Engineer: The surface this minibinder covers on its target, a phosphoesterase from Bacilli, is a patch of strands and loops beside a helix, with both hydrophobic and charged side chains.

The target sequence is: MNVLIISDSHGLEEELQTIAKRHEAEVDLMIHCGDSELETRHPALEPYAVVKGNCDFAGDFKDELLLNADSRKILVTHGHLHGIKETLLNVYYRAEELGADIICFGHSHIAGSEVLREKLMINPGSIRLPRVRRTESYAILTLENDAATVRFYDQAGNEIEDLQNRVTL

The 64-residue starting binder is: MTIEEMKEKGKLRLKSTAKTPEDAEAIARFLSKGLPEDALQGVEPTEDEISVMLFEIDPEDLNQ

Predicted starting complex, target first:
Amino acid sequence: MNVLIISDSHGLEEELQTIAKRHEAEVDLMIHCGDSELETRHPALEPYAVVKGNCDFAGDFKDELLLNADSRKILVTHGHLHGIKETLLNVYYRAEELGADIICFGHSHIAGSEVLREKLMINPGSIRLPRVRRTESYAILTLENDAATVRFYDQAGNEIEDLQNRVTL
Amino acid sequence: MTIEEMKEKGKLRLKSTAKTPEDAEAIARFLSKGLPEDALQGVEPTEDEISVMLFEIDPEDLNQ
Repeated sequence: MNVLIISDSHGLEEELQTIAKRHEAEVDLMIHCGDSELETRHPALEPYAVVKGNCDFAGDFKDELLLNADSRKILVTHGHLHGIKETLLNVYYRAEELGADIICFGHSHIAGSEVLREKLMINPGSIRLPRVRRTESYAILTLENDAATVRFYDQAGNEIEDLQNRVTL
Repeated sequence: MTIEEMKEKGKLRLKSTAKTPEDAEAIARFLSKGLPEDALQGVEPTEDEISVMLFEIDPEDLNQ
């Protein structure tokens, strides 16, 4: 199972559509972790399951989504309501409460993935305003039985290989 | 560079807290992949928690 994860697009439209089209044949689910700054029914968001970020004032996006990915559950949230700039533990505890194995979030614009205790934490970074790394990014999660692989790509679709992470869940 | 030097010379970009060394190490790995040269990571224990911090440092200060 393949999951496309993008976040913090801050008004980009064509880029969201281009990335979705690029991967539509290979991914089963597309997630936007918030701060799209687009209205809920904007065509650029159509392929994505979208949550509300702190810069999203229009629309009726939910603050969180709990999605099924094979036998796993994915918590999607922007992270601003859980203070992810202060600690990852609050969003971890929310995921534990909901029975999620994987947490996709944004807000910090810092791309990364790592297992915290038993849960896979993924921030795809920002496709518009990257921080720390100066490359715009999005991610693809591949789930195969007990294995999870997170790959990161720049806006042109080239893999950022040093961010790749493969873990056992 | 020491945590105290990073606090004096750097801009704190992100802080994340953990309750155990194992959690702090996982958070450190989350933050550290592919860091640019002007970003440094520090770990600061206190009584109740461990802070993992990411600082942005002026390149001139990184060389001395």

Analyst: The binder meets that patch mainly through its first strand, its second helix and the following loop. All the structures and binding effects here are computed, and only experiments could confirm them.

Engineer: Each trial builds on the best design so far. What does I27→F do in the binder's second helix?

Analyst: It is predicted to impair binding severely. I27 only grazes target L88 and L116, and with phenylalanine the binder has no reliable placement. The ring may be too bulky for that space, and isoleucine stays.

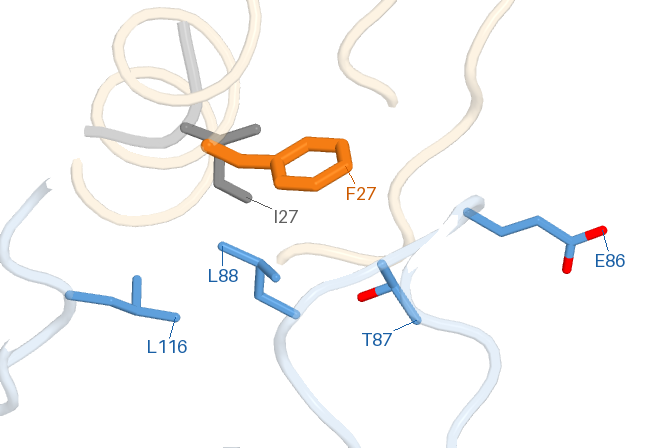
I27→F is shown with the old side chain in gray, the new one in orange, and target E86, T87, L88 and L116 in blue. Dashes in these pictures mark polar contacts in a single prediction; the discussion ignores those that don't recur across predictions.

Engineer: What about L14→Y/A26→I, in the first strand and second helix?

Analyst: Predicted binding is essentially unchanged, so neither is kept. Tyrosine retains leucine's packing against target K85 and I110, adds S108, and hydrogen-bonds to the I84 backbone. Isoleucine extends position 26 from target L116 to E114. The pair could conceal opposing effects.

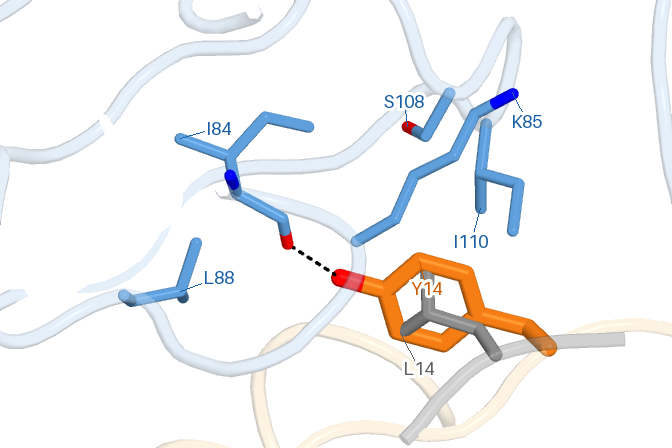
L14→Y is shown with target I84, K85, S108 and I110.

Engineer: And S16→Q, in the first strand?

Analyst: This variant is predicted to bind more tightly and becomes the best design so far. Serine hydrogen-bonds to the target backbone at L88. Glutamine keeps that bond, adds bonds to the I84 and K85 backbone, and rests against T87. Its longer reach and amide group probably suit these exposed peptide groups. Binder K19 also gains contact with target L89.

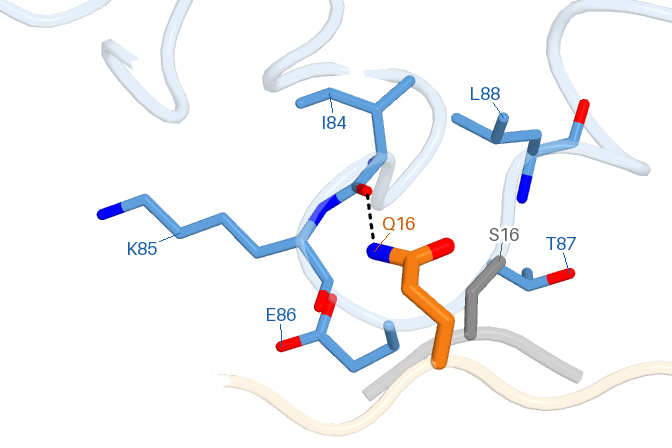
S16→Q appears beside target residues I84 through L88.

Engineer: How does D23→N fare in the second helix?

Analyst: It is predicted to bind far more weakly. D23 lies against target L116 and R117 and forms a salt bridge with the arginine. Asparagine is similar in size but neutral, and yields no dependable complex, which suggests the negative charge matters. Aspartate stays.

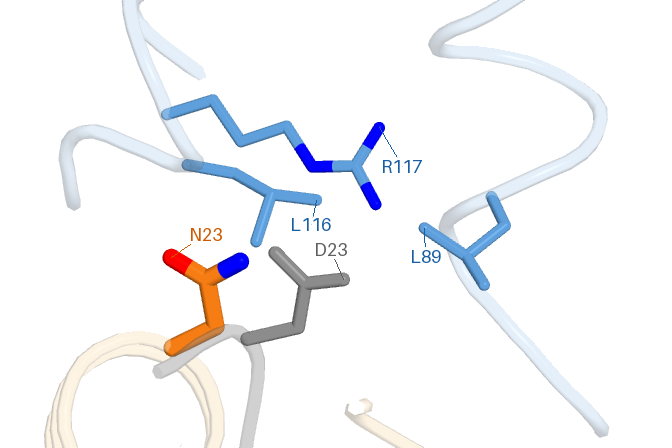
D23→N is drawn with target L89, L116 and R117.

Engineer: What happens with F30→V, in the same helix?

Analyst: The mutation is predicted to impair binding greatly and is dropped. F30 nestles among target F105, G112, S113, E114 and M121. With valine the binding arrangement becomes uncertain, probably because a short, branched side chain cannot cover what the aromatic ring does.

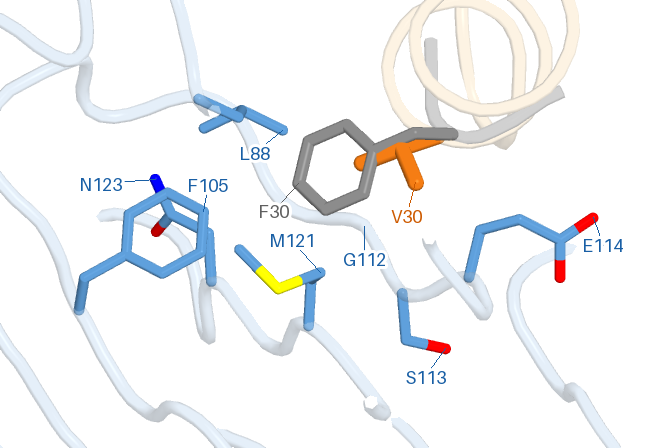
F30→V is shown among target F105, G112, S113, E114 and M121.

Engineer: And K33→R, in the loop after that helix?

Analyst: That is predicted to improve binding, and it carries forward. Lysine leans on target L163 and N165. Arginine does too, while adding a salt bridge with E114 and a hydrogen bond to the S113 backbone, and its own backbone bonds to target R133. The broad guanidinium group can plausibly serve several partners at once.

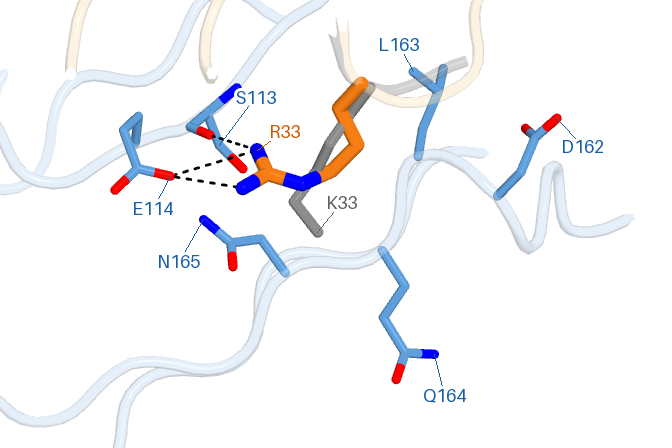
K33→R appears with target S113, E114, L163 and N165.

Engineer: What does A26→I do by itself?

Analyst: The variant is predicted to bind more weakly, so alanine stays. Isoleucine again touches target E114 as well as L116, but binder D23 loses its packing against target R117. The added bulk may disturb that neighboring contact.

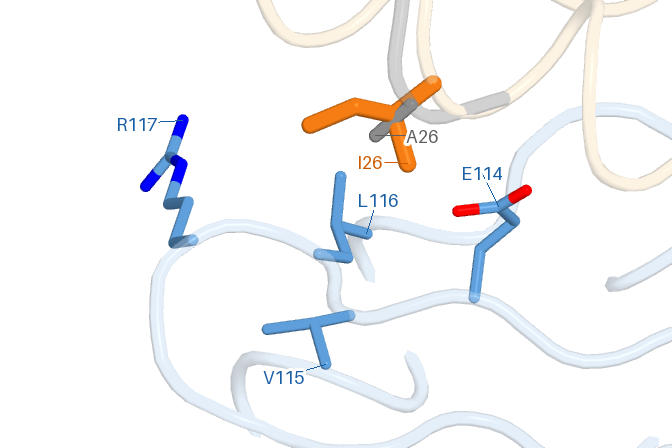
A26→I is drawn beside target residues E114 through R117.

Engineer: How about T17→P, in the first strand?

Analyst: Proline is predicted to impair binding drastically and is not kept. The backbone of T17 hydrogen-bonds to the target's E86 backbone and to T87, whereas the variant has no trustworthy placement. Proline lacks an amide hydrogen and restricts the chain, either of which could disrupt this pairing.

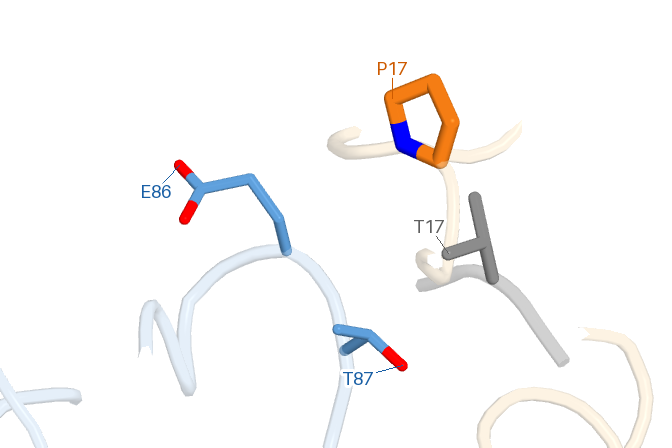
T17→P is laid onto the earlier design's pose, beside target E86 and T87.

Engineer: What about A26→M in the second helix?

Analyst: This design is predicted to bind much more weakly and is set aside. Methionine trades alanine's contact with target L116 for E114. Elsewhere, binder L31, E56 and P59 gain contacts with target I110, R131 and R134, respectively, hinting that the binder shifts. Together with isoleucine, this suggests position 26 has little spare room.

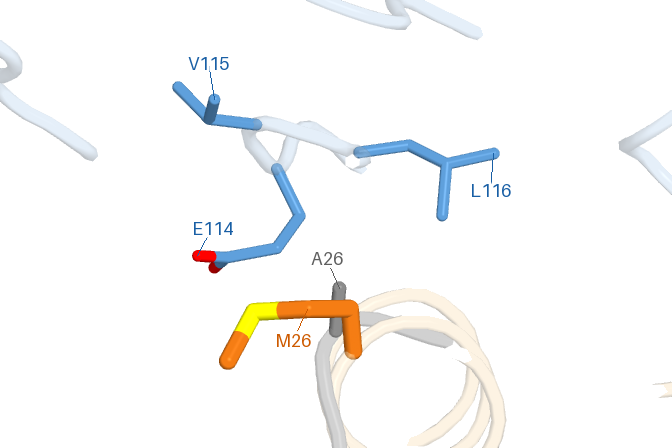
A26→M is shown with target E114, V115 and L116.

Engineer: And R13→L/L31→Y, in the first strand and second helix?

Analyst: Together they are predicted to improve binding, and both join the best design so far. R13 only brushes target R131, a like charge, while leucine packs against V132 and bonds to R131 through its backbone. Binder L31 has no consistent contact, while tyrosine lies against target L88 and I110 and bonds through its backbone to R133. Binder D38 also gains a salt bridge with target R134. Less repulsion and fuller packing may both help, but this trial cannot separate them.

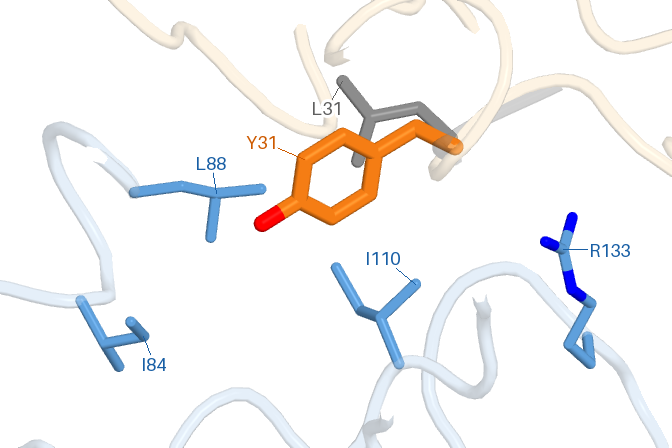
L31→Y appears with target I84, L88, I110 and R133.

Engineer: What comes of T17→H/Y31→S, in the same strand and helix?

Analyst: The pair is predicted to impair binding severely, and neither is kept. No reliable complex emerges. Histidine could upset the backbone bonds to target E86 and T87, and serine could forfeit the packing against L88 and I110, so the cause remains open.

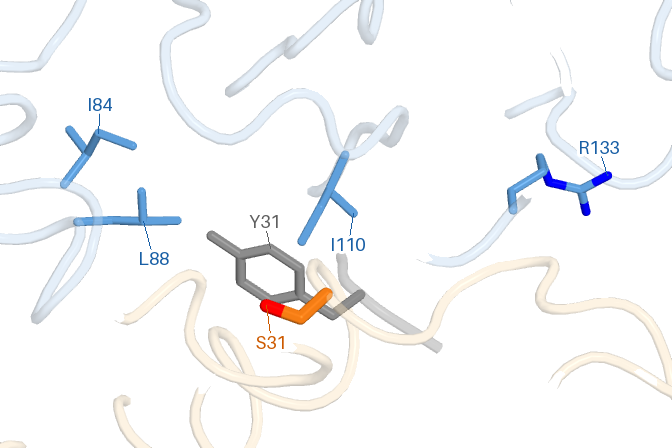
Y31→S is drawn with target I84, L88, I110 and R133.

Engineer: And Y31→R alone?

Analyst: Predicted binding stays about level, so tyrosine remains. Arginine loses target L88 but keeps the I110 contact and the backbone bond to R133. Binder L14 and F30 gain contacts while L13 and Q16 lose some. An aromatic ring seems dispensable here, perhaps because arginine's long carbon stem can also pack.

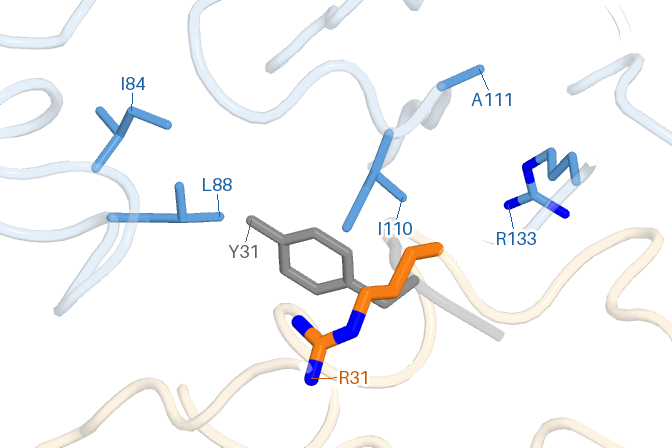
Y31→R is shown near target L88, I110, A111 and R133.

Engineer: What does T17→S do in the first strand?

Analyst: The variant is predicted to bind far more weakly, so threonine stays. Serine could in principle make the same backbone bonds to target E86 and T87, yet no convincing placement results. The contacts don't explain this. Threonine's branching may favor the strand shape, which would also fit the proline and histidine trials.

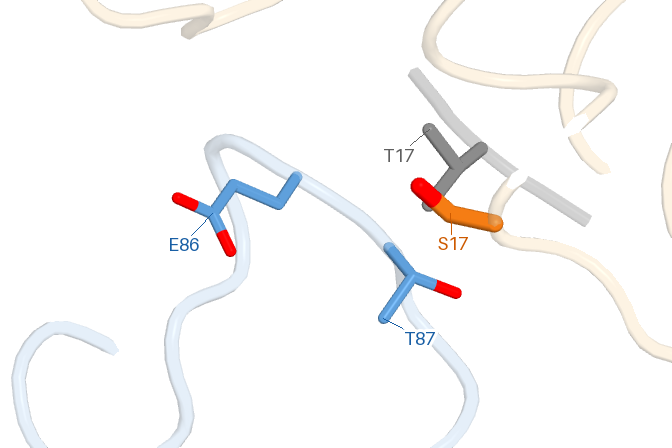
T17→S appears beside target E86 and T87.

Engineer: How does L35→D fare in the loop?

Analyst: It is predicted to impair binding and is dropped. Leucine lightly touches target V132 and R133, and aspartate only skims R133. Neighboring binder G34 and P36 gain contacts, but L13 loses target V132 and D38 loses its salt bridge with target R134. The new charge may rearrange the loop.

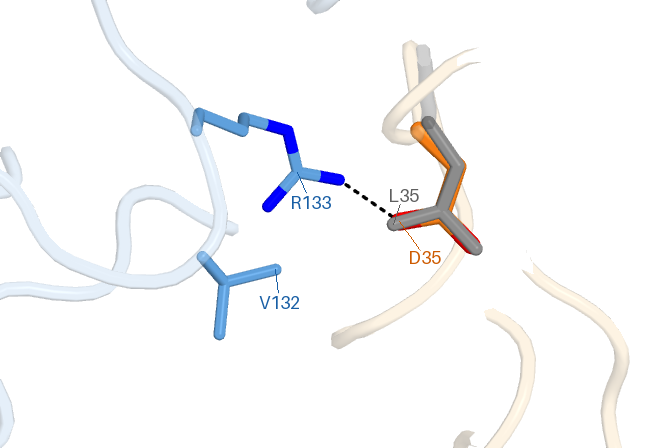
L35→D is drawn with target V132 and R133.

Engineer: And next door, G34→T?

Analyst: That is predicted to impair binding greatly, so glycine remains. G34 has only glancing contact with target R133, D162 and L163, yet threonine leaves the binder without a dependable position. The loop may need glycine's flexibility, or may lack room for a side chain.

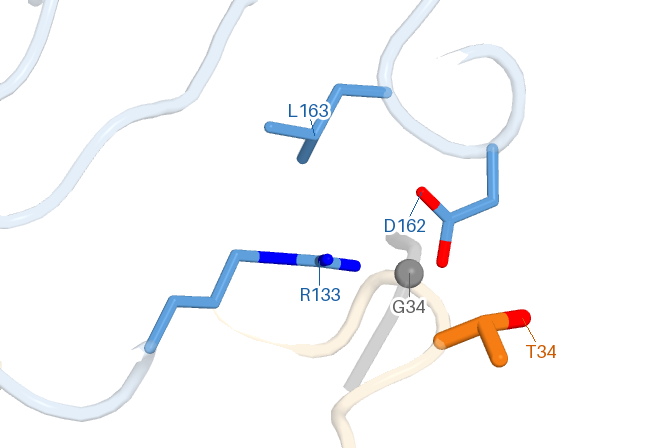
G34→T is shown near target R133, D162 and L163.

Engineer: What about L14→V/D38→E, in the first strand and the loop?

Analyst: No appreciable change in binding is predicted, and neither carries forward. Position 14 stays loosely engaged, brushing target I110 and V132 instead of K85 and I110. Glutamate loses aspartate's salt bridge with target R134. That bridge may be expendable, or gains such as binder F30 against target I122 may offset it.

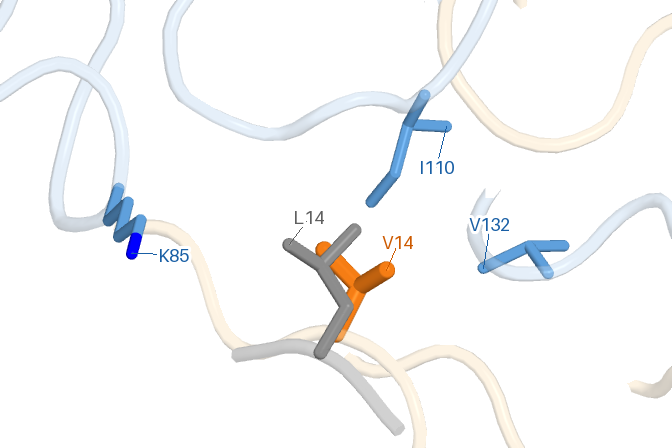
L14→V appears with target K85, I110 and V132.

Engineer: What happens with Q16→D in the first strand?

Analyst: This variant is predicted to bind much more weakly, and glutamine stays. Q16 bonds to the target backbone at I84, K85 and L88 and rests on E86 and T87, while aspartate gives no credible complex. It is shorter and, unlike glutamine or serine, cannot donate a side-chain hydrogen bond, so it probably suits backbone carbonyls poorly.

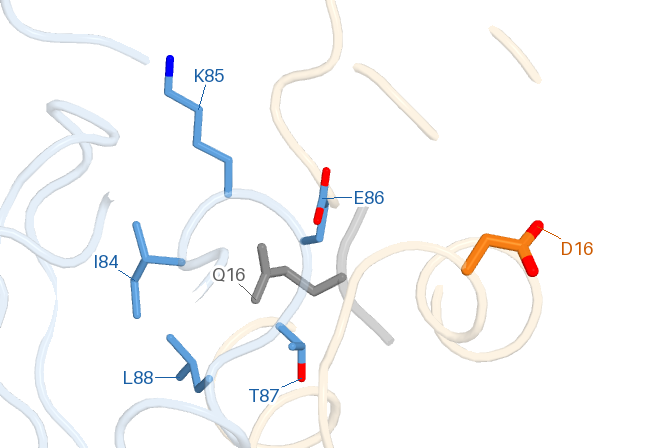
Q16→D is laid onto the earlier design's pose, beside target I84 through L88.

Engineer: And L13→E, in that strand?

Analyst: Glutamate is predicted to impair binding sharply and is not kept. Leucine's packing against target V132 and backbone bond to R131 both disappear. Binder E56 gains a salt bridge with target R131, but Y31 and D38 lose their bonds to target R133 and R134. As arginine also engaged poorly, this spot seems to prefer a nonpolar side chain despite the positive charges nearby.

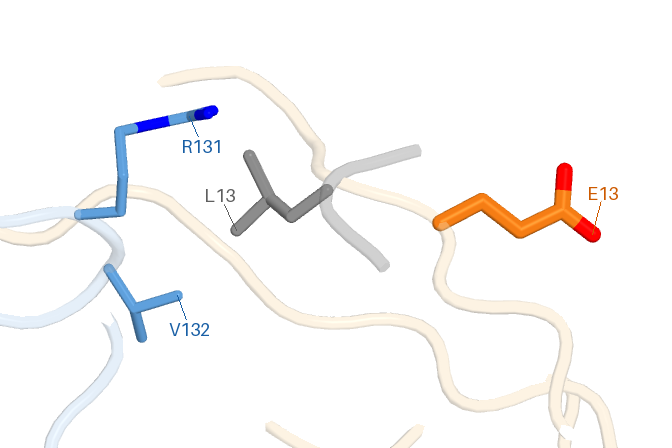
L13→E is drawn with target R131 and V132.

Engineer: How about its neighbor, L14→H?

Analyst: The design is predicted to bind more tightly, and histidine is kept. Where leucine only grazes target K85 and I110, histidine packs against both, although binder Q16 loses its packing against target E86. A compact, polar ring may fit well between the lysine and isoleucine. Tyrosine also packed here, but its accompanying mutation prevents a direct comparison.

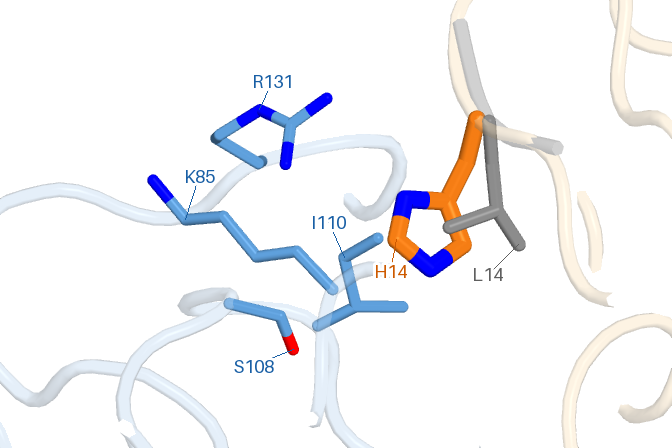
L14→H is shown with target K85, S108, I110 and R131.

Engineer: Which design is best overall?

Analyst: The one carrying R13→L/L14→H/S16→Q/L31→Y/K33→R, which is predicted to bind far more tightly than the start, with a confidently modelled interface.

Its sequence is: MTIEEMKEKGKLLHKQTAKTPEDAEAIARFYSRGLPEDALQGVEPTEDEISVMLFEIDPEDLNQ

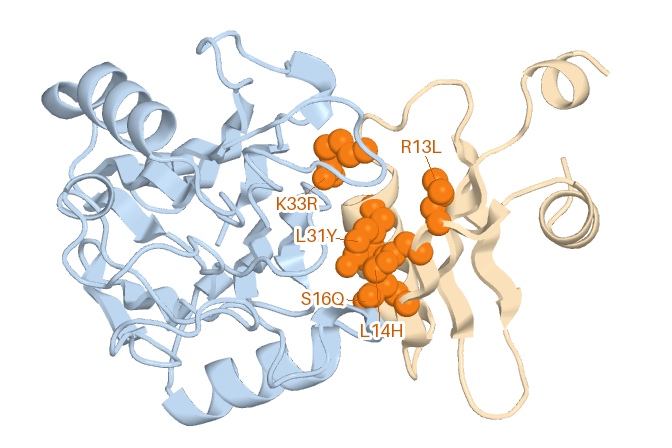
The whole final complex shows the target in pale blue, the binder in pale orange, and side chains that differ from the start as orange spheres.

Engineer: So what does this target want from a binder?

Analyst: Along the binder's first strand, the predictions favor a nonpolar residue at 13 against target V132, histidine at 14 against K85 and I110, glutamine at 16 to reach the target backbone, and threonine at 17 to pair with E86.

In the second helix, they favor a negative charge at 23 for target R117, a small residue at 26 and isoleucine at 27 near L116 and L88, and an aromatic ring at 30 against F105 and M121. Position 31 accepts tyrosine or arginine against target I110. In the loop, they favor arginine at 33 for target S113 and E114, followed by glycine.

They argue against extra bulk at binder positions 26, 27 and 34, acids at 13, 16 and 35, neutralizing D23, shrinking F30, and replacing T17, even with serine.